Mutating a minibinder against an archaeal HEPN domain-containing protein

The target is a HEPN domain-containing protein from Archaea.

Target sequence: MKKEDHINAYNEHRDTLNWAINKGTSKSQRTIGIHASRAIIELFSAYLHEKSLISIGFQINHRWFKSDKVSERFPDFELKDLIIKKLIDLELLAENLIYGSPKKEDEIKNILKKFNEIERMLINIIKENER

Starting minibinder, 66 residues: MSKKEQLKEALKKYDDAIFEPKSVKKEILEKFKELAEEYDIDEIKKDIDLYAFYSHIDQLLKEVEN

Folding the sequences together gives this model.
Amino acid sequence: MKKEDHINAYNEHRDTLNWAINKGTSKSQRTIGIHASRAIIELFSAYLHEKSLISIGFQINHRWFKSDKVSERFPDFELKDLIIKKLIDLELLAENLIYGSPKKEDEIKNILKKFNEIERMLINIIKENER
Amino acid sequence: MSKKEQLKEALKKYDDAIFEPKSVKKEILEKFKELAEEYDIDEIKKDIDLYAFYSHIDQLLKEVEN
């Protein structure tokens, strides 16, 4: 997939995530987990394509982000250690929303704050590269 | 409290307001933008998360208008 295809996929997941948040966390916990994970992976894939760090045929699997070993799948890039650590943290939290017991609103809110943080970081990096 | 600390507090308030109405989020975003216009952009750029939020602020404002 090209960078633009990943941005389009990100936008689809982000819209669904917004809908799920507005519906209420007790009704949409699994939807929040799924679409937060997928949205961030698409955004990260768009960044790597922008930098020509991965080929069109290279598909990132969110399940790789379980430990620091995932770093071995990627070349070096700016802020790699920070970005990879944040992707792992988010994936583990999202998995707990999808497969875990019902979570309290404060816990889901904390996960969404972590999503917002890395989302802003990736968007900013993508924009700076386009200049 | 310094201008930089006020900016960081506004960002924290925005993230804490995930479930609040759009009018509450808009007020926080407008406060951040006001503070940032009075502050040195080179100092904002030294904080990765603060700079990312600053760079995204106009898009976030559009999202809370309706």
């Amino acid at each position: 997939m090209k960078k633009e295809d990943h941005i389009n996929a990100y936008n689809e997941h982000r819209d669904t995530l917004n809908w799920a948040i507005n519906k209420g966390t007790s009704k949409s916990q699994r939807t929040i987990g799924i679409h937060a994970s997928r949205a961030i992976i698409e955004l990260f894939s768009a960044y790597l394509h922008e930098k020509s760090l991965i080929s069109i045929g290279f598909q990132i699997n969110h399940r790789w982000f379980k430990s620091d070993k995932v770093s071995e799948r990627f070349p070096d890039f700016e802020l790699k250690d920070l970005i990879i650590k944040k992707l792992i943290d988010l994936e583990l939290l999202a998995e707990n929303l999808i497969y875990g017991s019902p979570k309290k609103e404060d816990e889901i809110k904390n996960i969404l704050k972590k999503f917002n943080e890395i989302e802003r970081m990736l968007i900013n990096i993508i924009k700076e590269n386009e200049r | 409290m310094s201008k930089k600390e006020q900016l960081k507090e506004a960002l924290k308030k925005y993230d804490d307001a995930i479930f609040e109405p759009k009018s509450v989020k808009k007020e926080i975003l407008e406060k951040f933008k006001e503070l940032a216009e009075e502050y040195d952009i080179d100092e904002i750029k030294k904080d990765i998360d603060l700079y990312a939020f600053y760079s995204h602020i106009d898009q976030l404002l559009k999202e809370v208008e309706n």

All structures and effects on binding here are computed predictions, plausible but never measured.

The first mutant is F53Y. In the starting design, F53 sits in binder helix 4 and rests against target R120. Modelled in complex with the target, the mutant appears to be a weaker binder. It has no reliable placement on the target, so its contacts cannot be read. Tyrosine adds only a hydroxyl to the ring, and that polar tip may lack room or a hydrogen-bond partner here.

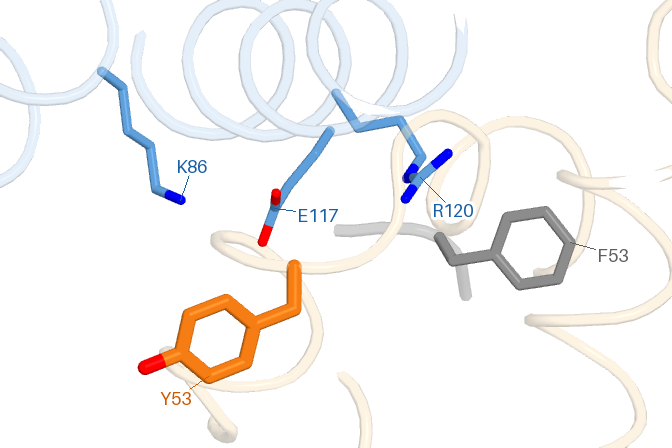
F53Y laid onto the earlier design's pose near target K86, E117 and R120, with the old side chain in gray, the new one in orange and target residues in blue. Dashes in these pictures mark polar contacts in a single prediction; the discussion ignores those that don't recur across predictions.

F53D replaces the same ring, the one against target R120, with a short acid. The prediction suggests poorer binding to the target, and again the complex is uncertain. Aspartate could in principle pair with arginine, but it gives up the broad nonpolar face of the ring. Since tyrosine also falls short, the position seems to prefer a wholly nonpolar side chain. The starting sequence remains the working design.

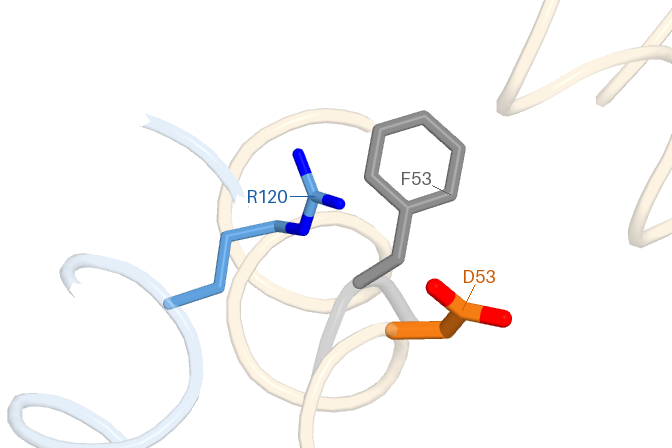
F53D laid onto the earlier design's pose, with target R120.

D16F changes a residue in binder helix 1 that forms a salt bridge with target K113 and a backbone hydrogen bond to target K109. The predicted complex is likely looser than with the working design. No dependable binding arrangement emerges. Phenylalanine cannot keep the salt bridge and brings a greasy ring up to charged lysines, which probably explains the loss. D16 stays.

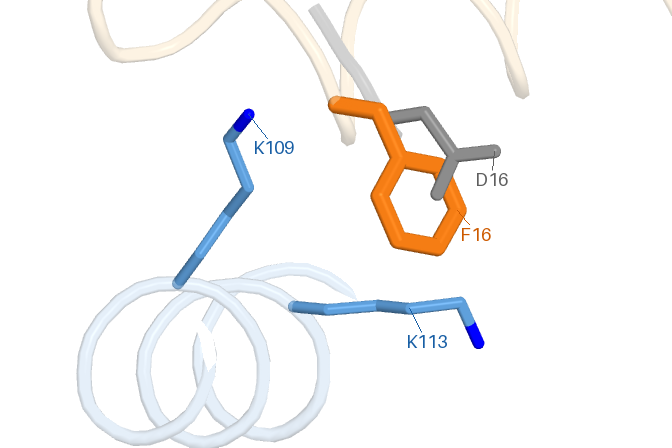
D16F with target K109 and K113.

F19G removes a side chain from the binder loop after helix 1, where the ring lies against target I21, T25, E105, K109 and L112. The mutant is expected to bind about as avidly as the working design. G19 only grazes target I21, and the backbone hydrogen bond to target K109 passes from binder D16 to binder I18. A small adjustment of the loop may compensate, but the contacts do not really explain why losing the ring costs so little. The mutation is not kept.

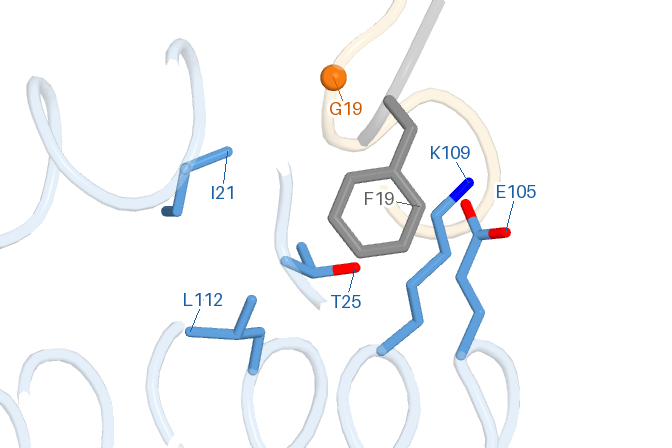
F19G with target I21, T25, E105, K109 and L112.

I48Y is in binder helix 4, where the isoleucine touches target L79 and M121. The predicted effect on binding, judged against the working design, is a large improvement. Y48 keeps both neighbours, extends to target N124 and I125, and hydrogen bonds to target N124 and E128. Tyrosine seems well matched to a nonpolar patch with a polar rim: the ring covers the patch and the hydroxyl can reach the rim.

Other contacts move as well. Binder Y51 now lies against target E128, and binder D49 trades its salt bridge with target R120 for one with target K86. Binder F19 leaves target I21, and binder D15 comes close to the like charge of target E117. The I48Y mutant becomes the working design.

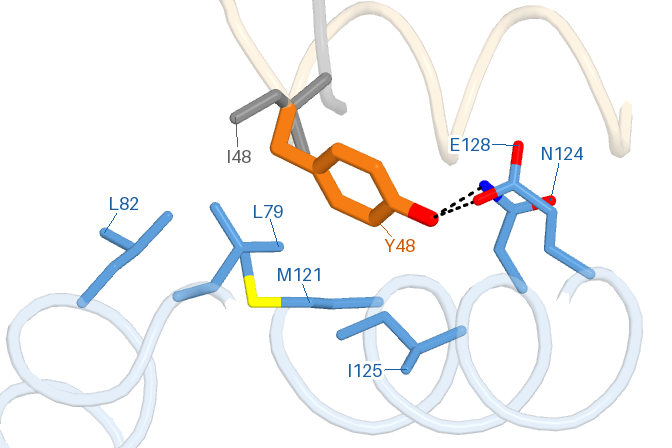
I48Y with target L79, L82, M121, N124, I125 and E128.

Y51W alters a helix 4 residue of the binder that now both touches and hydrogen bonds to target E128. As a variant of the working design, it is predicted to be a much weaker binder. The model cannot settle on how it docks. Tryptophan is still aromatic and can donate a hydrogen bond, but it is bulkier and its donor sits elsewhere, so it probably cannot meet the glutamate as tyrosine does. Y51 is retained.

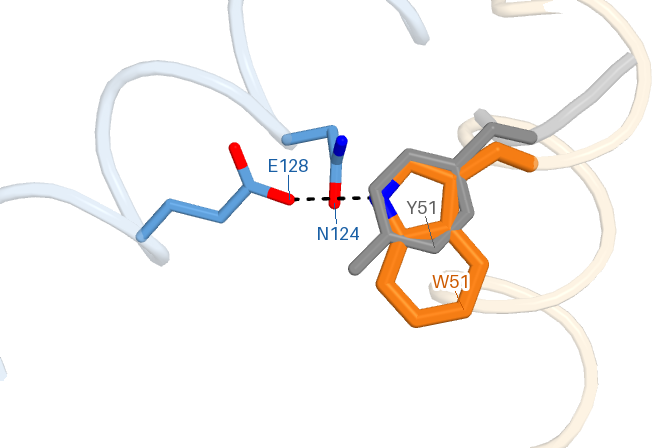
Y51W with target N124 and E128.

F19G is tried again, now with Y48 present and the binder's F19 ring against target T25, E105, K109 and L112. The modelled mutant appears to be a far weaker binder, and its position on the target is uncertain. The same mutation was roughly neutral in the starting design. Perhaps the arrangement that comes with Y48 relies more on this loop as a second anchor, though the contacts do not establish that. F19 stays, and tolerance in one background evidently need not carry over to another.

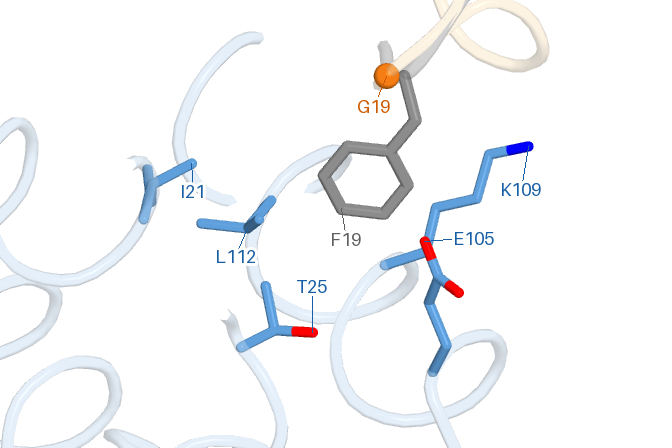
F19G laid onto the earlier design's pose, with target I21, T25, E105, K109 and L112.

A52G removes the methyl group with which this helix 4 residue of the binder touches target R120. The calculation suggests essentially unchanged binding. The binder shifts, leaving G52 in faint contact with target R120, I123 and N124. Binder L11 reaches target R120, binder F19 regains target I21, and binder D15 hydrogen bonds to target N116 and leaves target E117. Meanwhile binder Y48 loses its hydrogen bond to target N124 and its contact with target I125. The gains and losses plausibly cancel, and the working design keeps alanine.

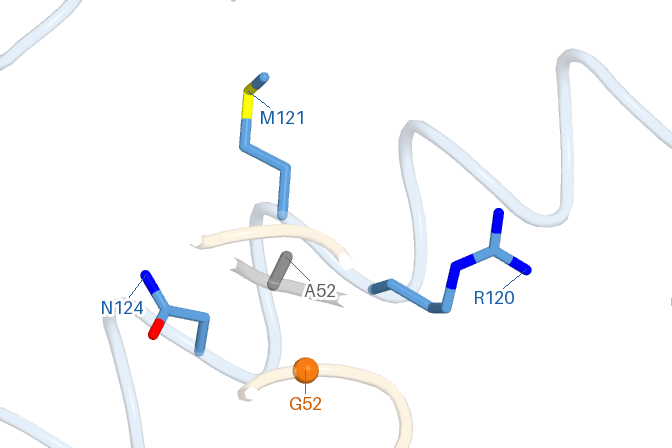
A52G with target R120, M121 and N124.

D49V changes an acid in binder helix 4 that forms a salt bridge with target K86 but also sits near the negative charge of target E117. The predicted complex is likely tighter than with the working design. V49 rests against target E117, binder Y48 gains a hydrogen bond to the backbone of target I125, and binder A52 now touches target M121. Relieving the repulsion with a compact neutral side chain seems to be worth more than the lost salt bridge, and may let the helix sit more snugly. The working design is now I48Y+D49V.

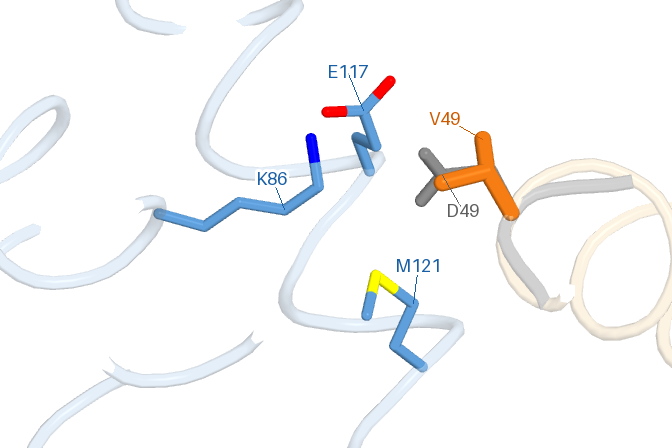
D49V with target K86, E117 and M121.

A52T enlarges the binder alanine that now lies against target R120 and M121. The mutant is expected to bind much less avidly than the working design. It yields no trustworthy complex. With glycine tolerated earlier, the likely problem is space: threonine branches right beside the backbone, where the binder helix comes close to the target. It is also a poorer helix former than alanine. The mutation is dropped.

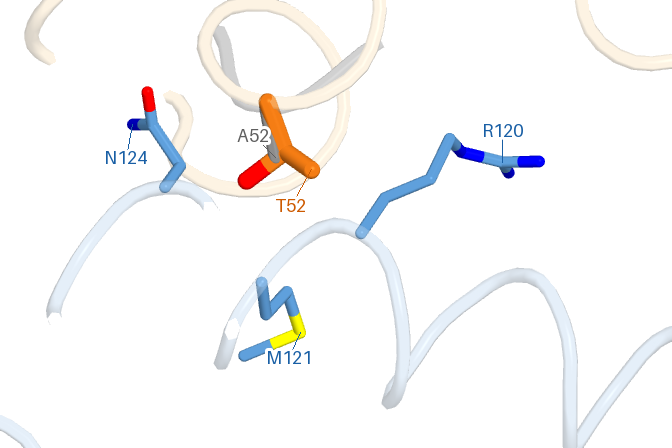
A52T laid onto the earlier design's pose, with target R120, M121 and N124.

Y51Q puts a flexible amide in place of the binder ring that touches and hydrogen bonds to target E128. The computed effect on binding is a large reduction, and the docking is left unresolved. Glutamine can donate a hydrogen bond, but it lacks the reach and flat surface of tyrosine. Taken with Y51W, this suggests that the site needs both the ring and a correctly placed donor. Y51 stays.

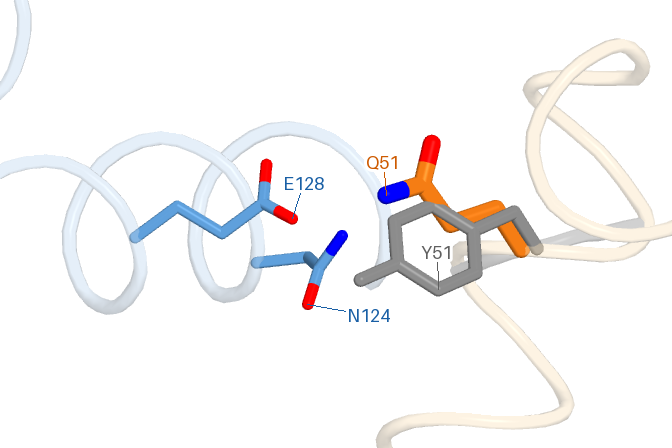
Y51Q laid onto the earlier design's pose, with target N124 and E128.

V49P replaces the binder valine that rests against target E117. As a variant of the working design, it is predicted to be a far weaker binder. No credible placement is found. Proline is neutral and compact like valine, but it has no backbone amide hydrogen and restricts the chain. It may therefore distort helix 4 right next to binder Y48. Valine is kept.

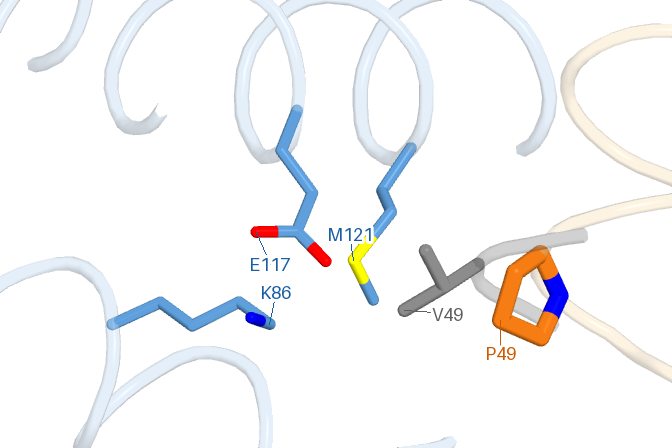
V49P with target K86, E117 and M121.

A52L offers a larger nonpolar side chain where the binder's alanine meets target R120 and M121. In the model, this mutant appears to be a much weaker binder, with no well-defined complex. Leucine favors helices and could suit a methionine neighbour, so size is the more likely fault. That reading also fits threonine, and the mutation is set aside.

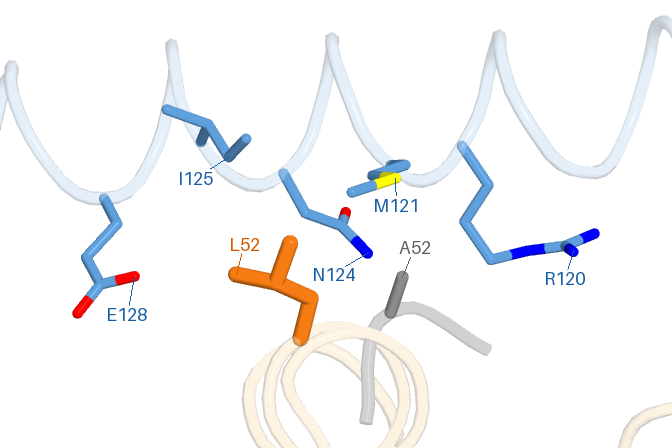
A52L with target R120, M121, N124, I125 and E128.

A52Q tries a long polar side chain at the same binder position against target R120 and M121. The prediction points to far poorer binding, and the binder again has no reliable placement. Neither flexibility nor hydrogen-bonding capacity seems to make up for the added bulk. All the larger residues tried here fare badly whatever their polarity, which implies a gap with room for little more than a methyl group. A52 remains.

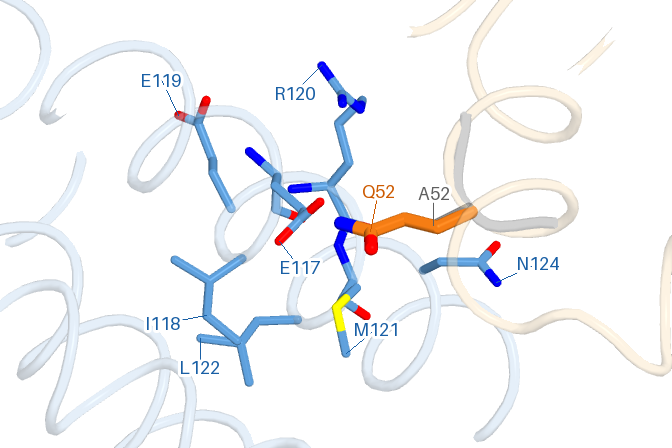
A52Q laid onto the earlier design's pose, with target residues including E117, R120, M121 and N124.

H56E changes a residue further along binder helix 4, where histidine lies against target R120 and I123. The predicted complex is likely much looser than with the working design. Its geometry is too uncertain to assign contacts. A nearby arginine might seem to invite an acid, but this spot probably presents mainly the isoleucine and the hydrocarbon stem of the arginine, a costly place to bury a charge. The mutation is not kept.

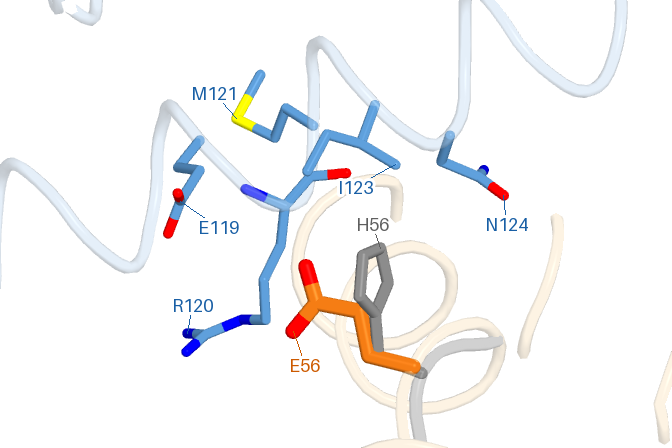
H56E laid onto the earlier design's pose, with target E119, R120, M121, I123 and N124.

H56L swaps the same histidine, against target R120 and I123, for a nonpolar side chain. The mutant is expected to bind more avidly than the working design. L56 keeps the same partners, while binder A52 gains contact with target N124 and binder S55 gains a backbone hydrogen bond to target K127. Leucine likely matches this surface better than histidine or glutamate, and its preference for helices may also help. The working design becomes I48Y+D49V+H56L.

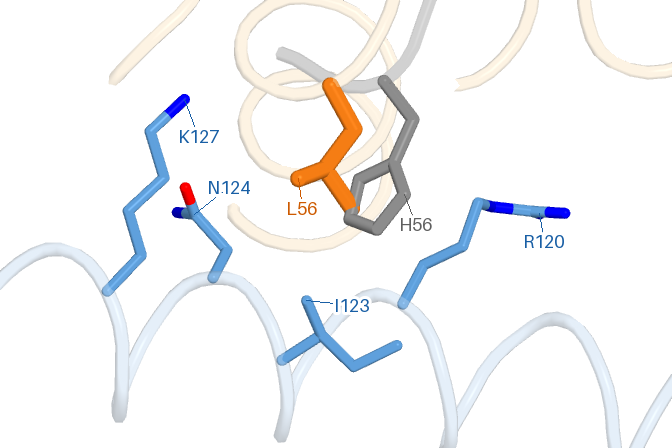
H56L with target R120, I123, N124 and K127.

F19L trims the binder loop residue that lies against target T25, E105, K109 and L112. The predicted effect on binding, judged against the working design, is about neutral. L19 still touches target T25, E105 and K109 but no longer reaches L112, and binder Y48 loses its hydrogen bond to the backbone of target I125. Set beside F19G, this suggests that designs with Y48 need some nonpolar bulk here, though not necessarily a ring. F19 is retained.

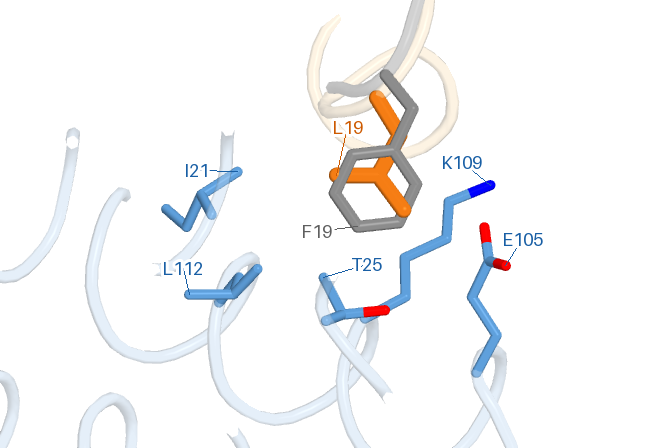
F19L with target I21, T25, E105, K109 and L112.

The best design overall is I48Y+D49V+H56L. It is predicted to bind far better than the starting design, and its interface is modelled with confidence.

Final sequence: MSKKEQLKEALKKYDDAIFEPKSVKKEILEKFKELAEEYDIDEIKKDYVLYAFYSLIDQLLKEVEN

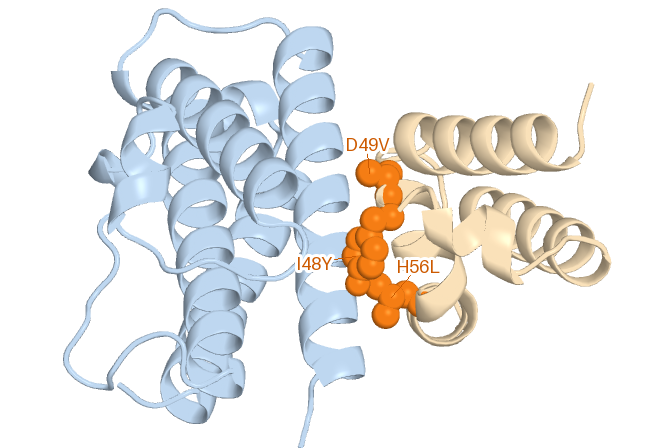
The whole final complex, with the target in pale blue, the binder in pale orange and the side chains that differ from the start as orange spheres.

The predictions favor a binder that lays helix 4 along the target's helical surface from E117 to E128. The largest gain comes from tyrosine at binder position 48, covering target L79, M121 and I125 while hydrogen bonding to N124, E128 and the I125 backbone. Binder position 51 also favors tyrosine, facing target E128, and neither tryptophan nor glutamine substitutes for it. Nonpolar side chains do best at the other tested positions on this helix: valine at 49 against target E117, phenylalanine at 53 against target R120, and leucine at 56 against target R120 and I123. Binder position 52 should stay as small as alanine.

At the other end of the interface, the predictions favor keeping binder D16 paired with target K113, and phenylalanine or leucine at binder position 19 against target T25, E105 and K109. Binder D15, I18 and S55 also make contacts, with target K113 and R120, with L112, and with N124 and K127 respectively, but their preferences are untested. The changes to avoid in the binder are added bulk at 52, proline at 49, a hydroxyl on the ring at 53, phenylalanine at 16, and glycine at 19 once Y48 is present. Acids at 49, 53 and 56 are also disfavored, even though a target lysine or arginine lies nearby.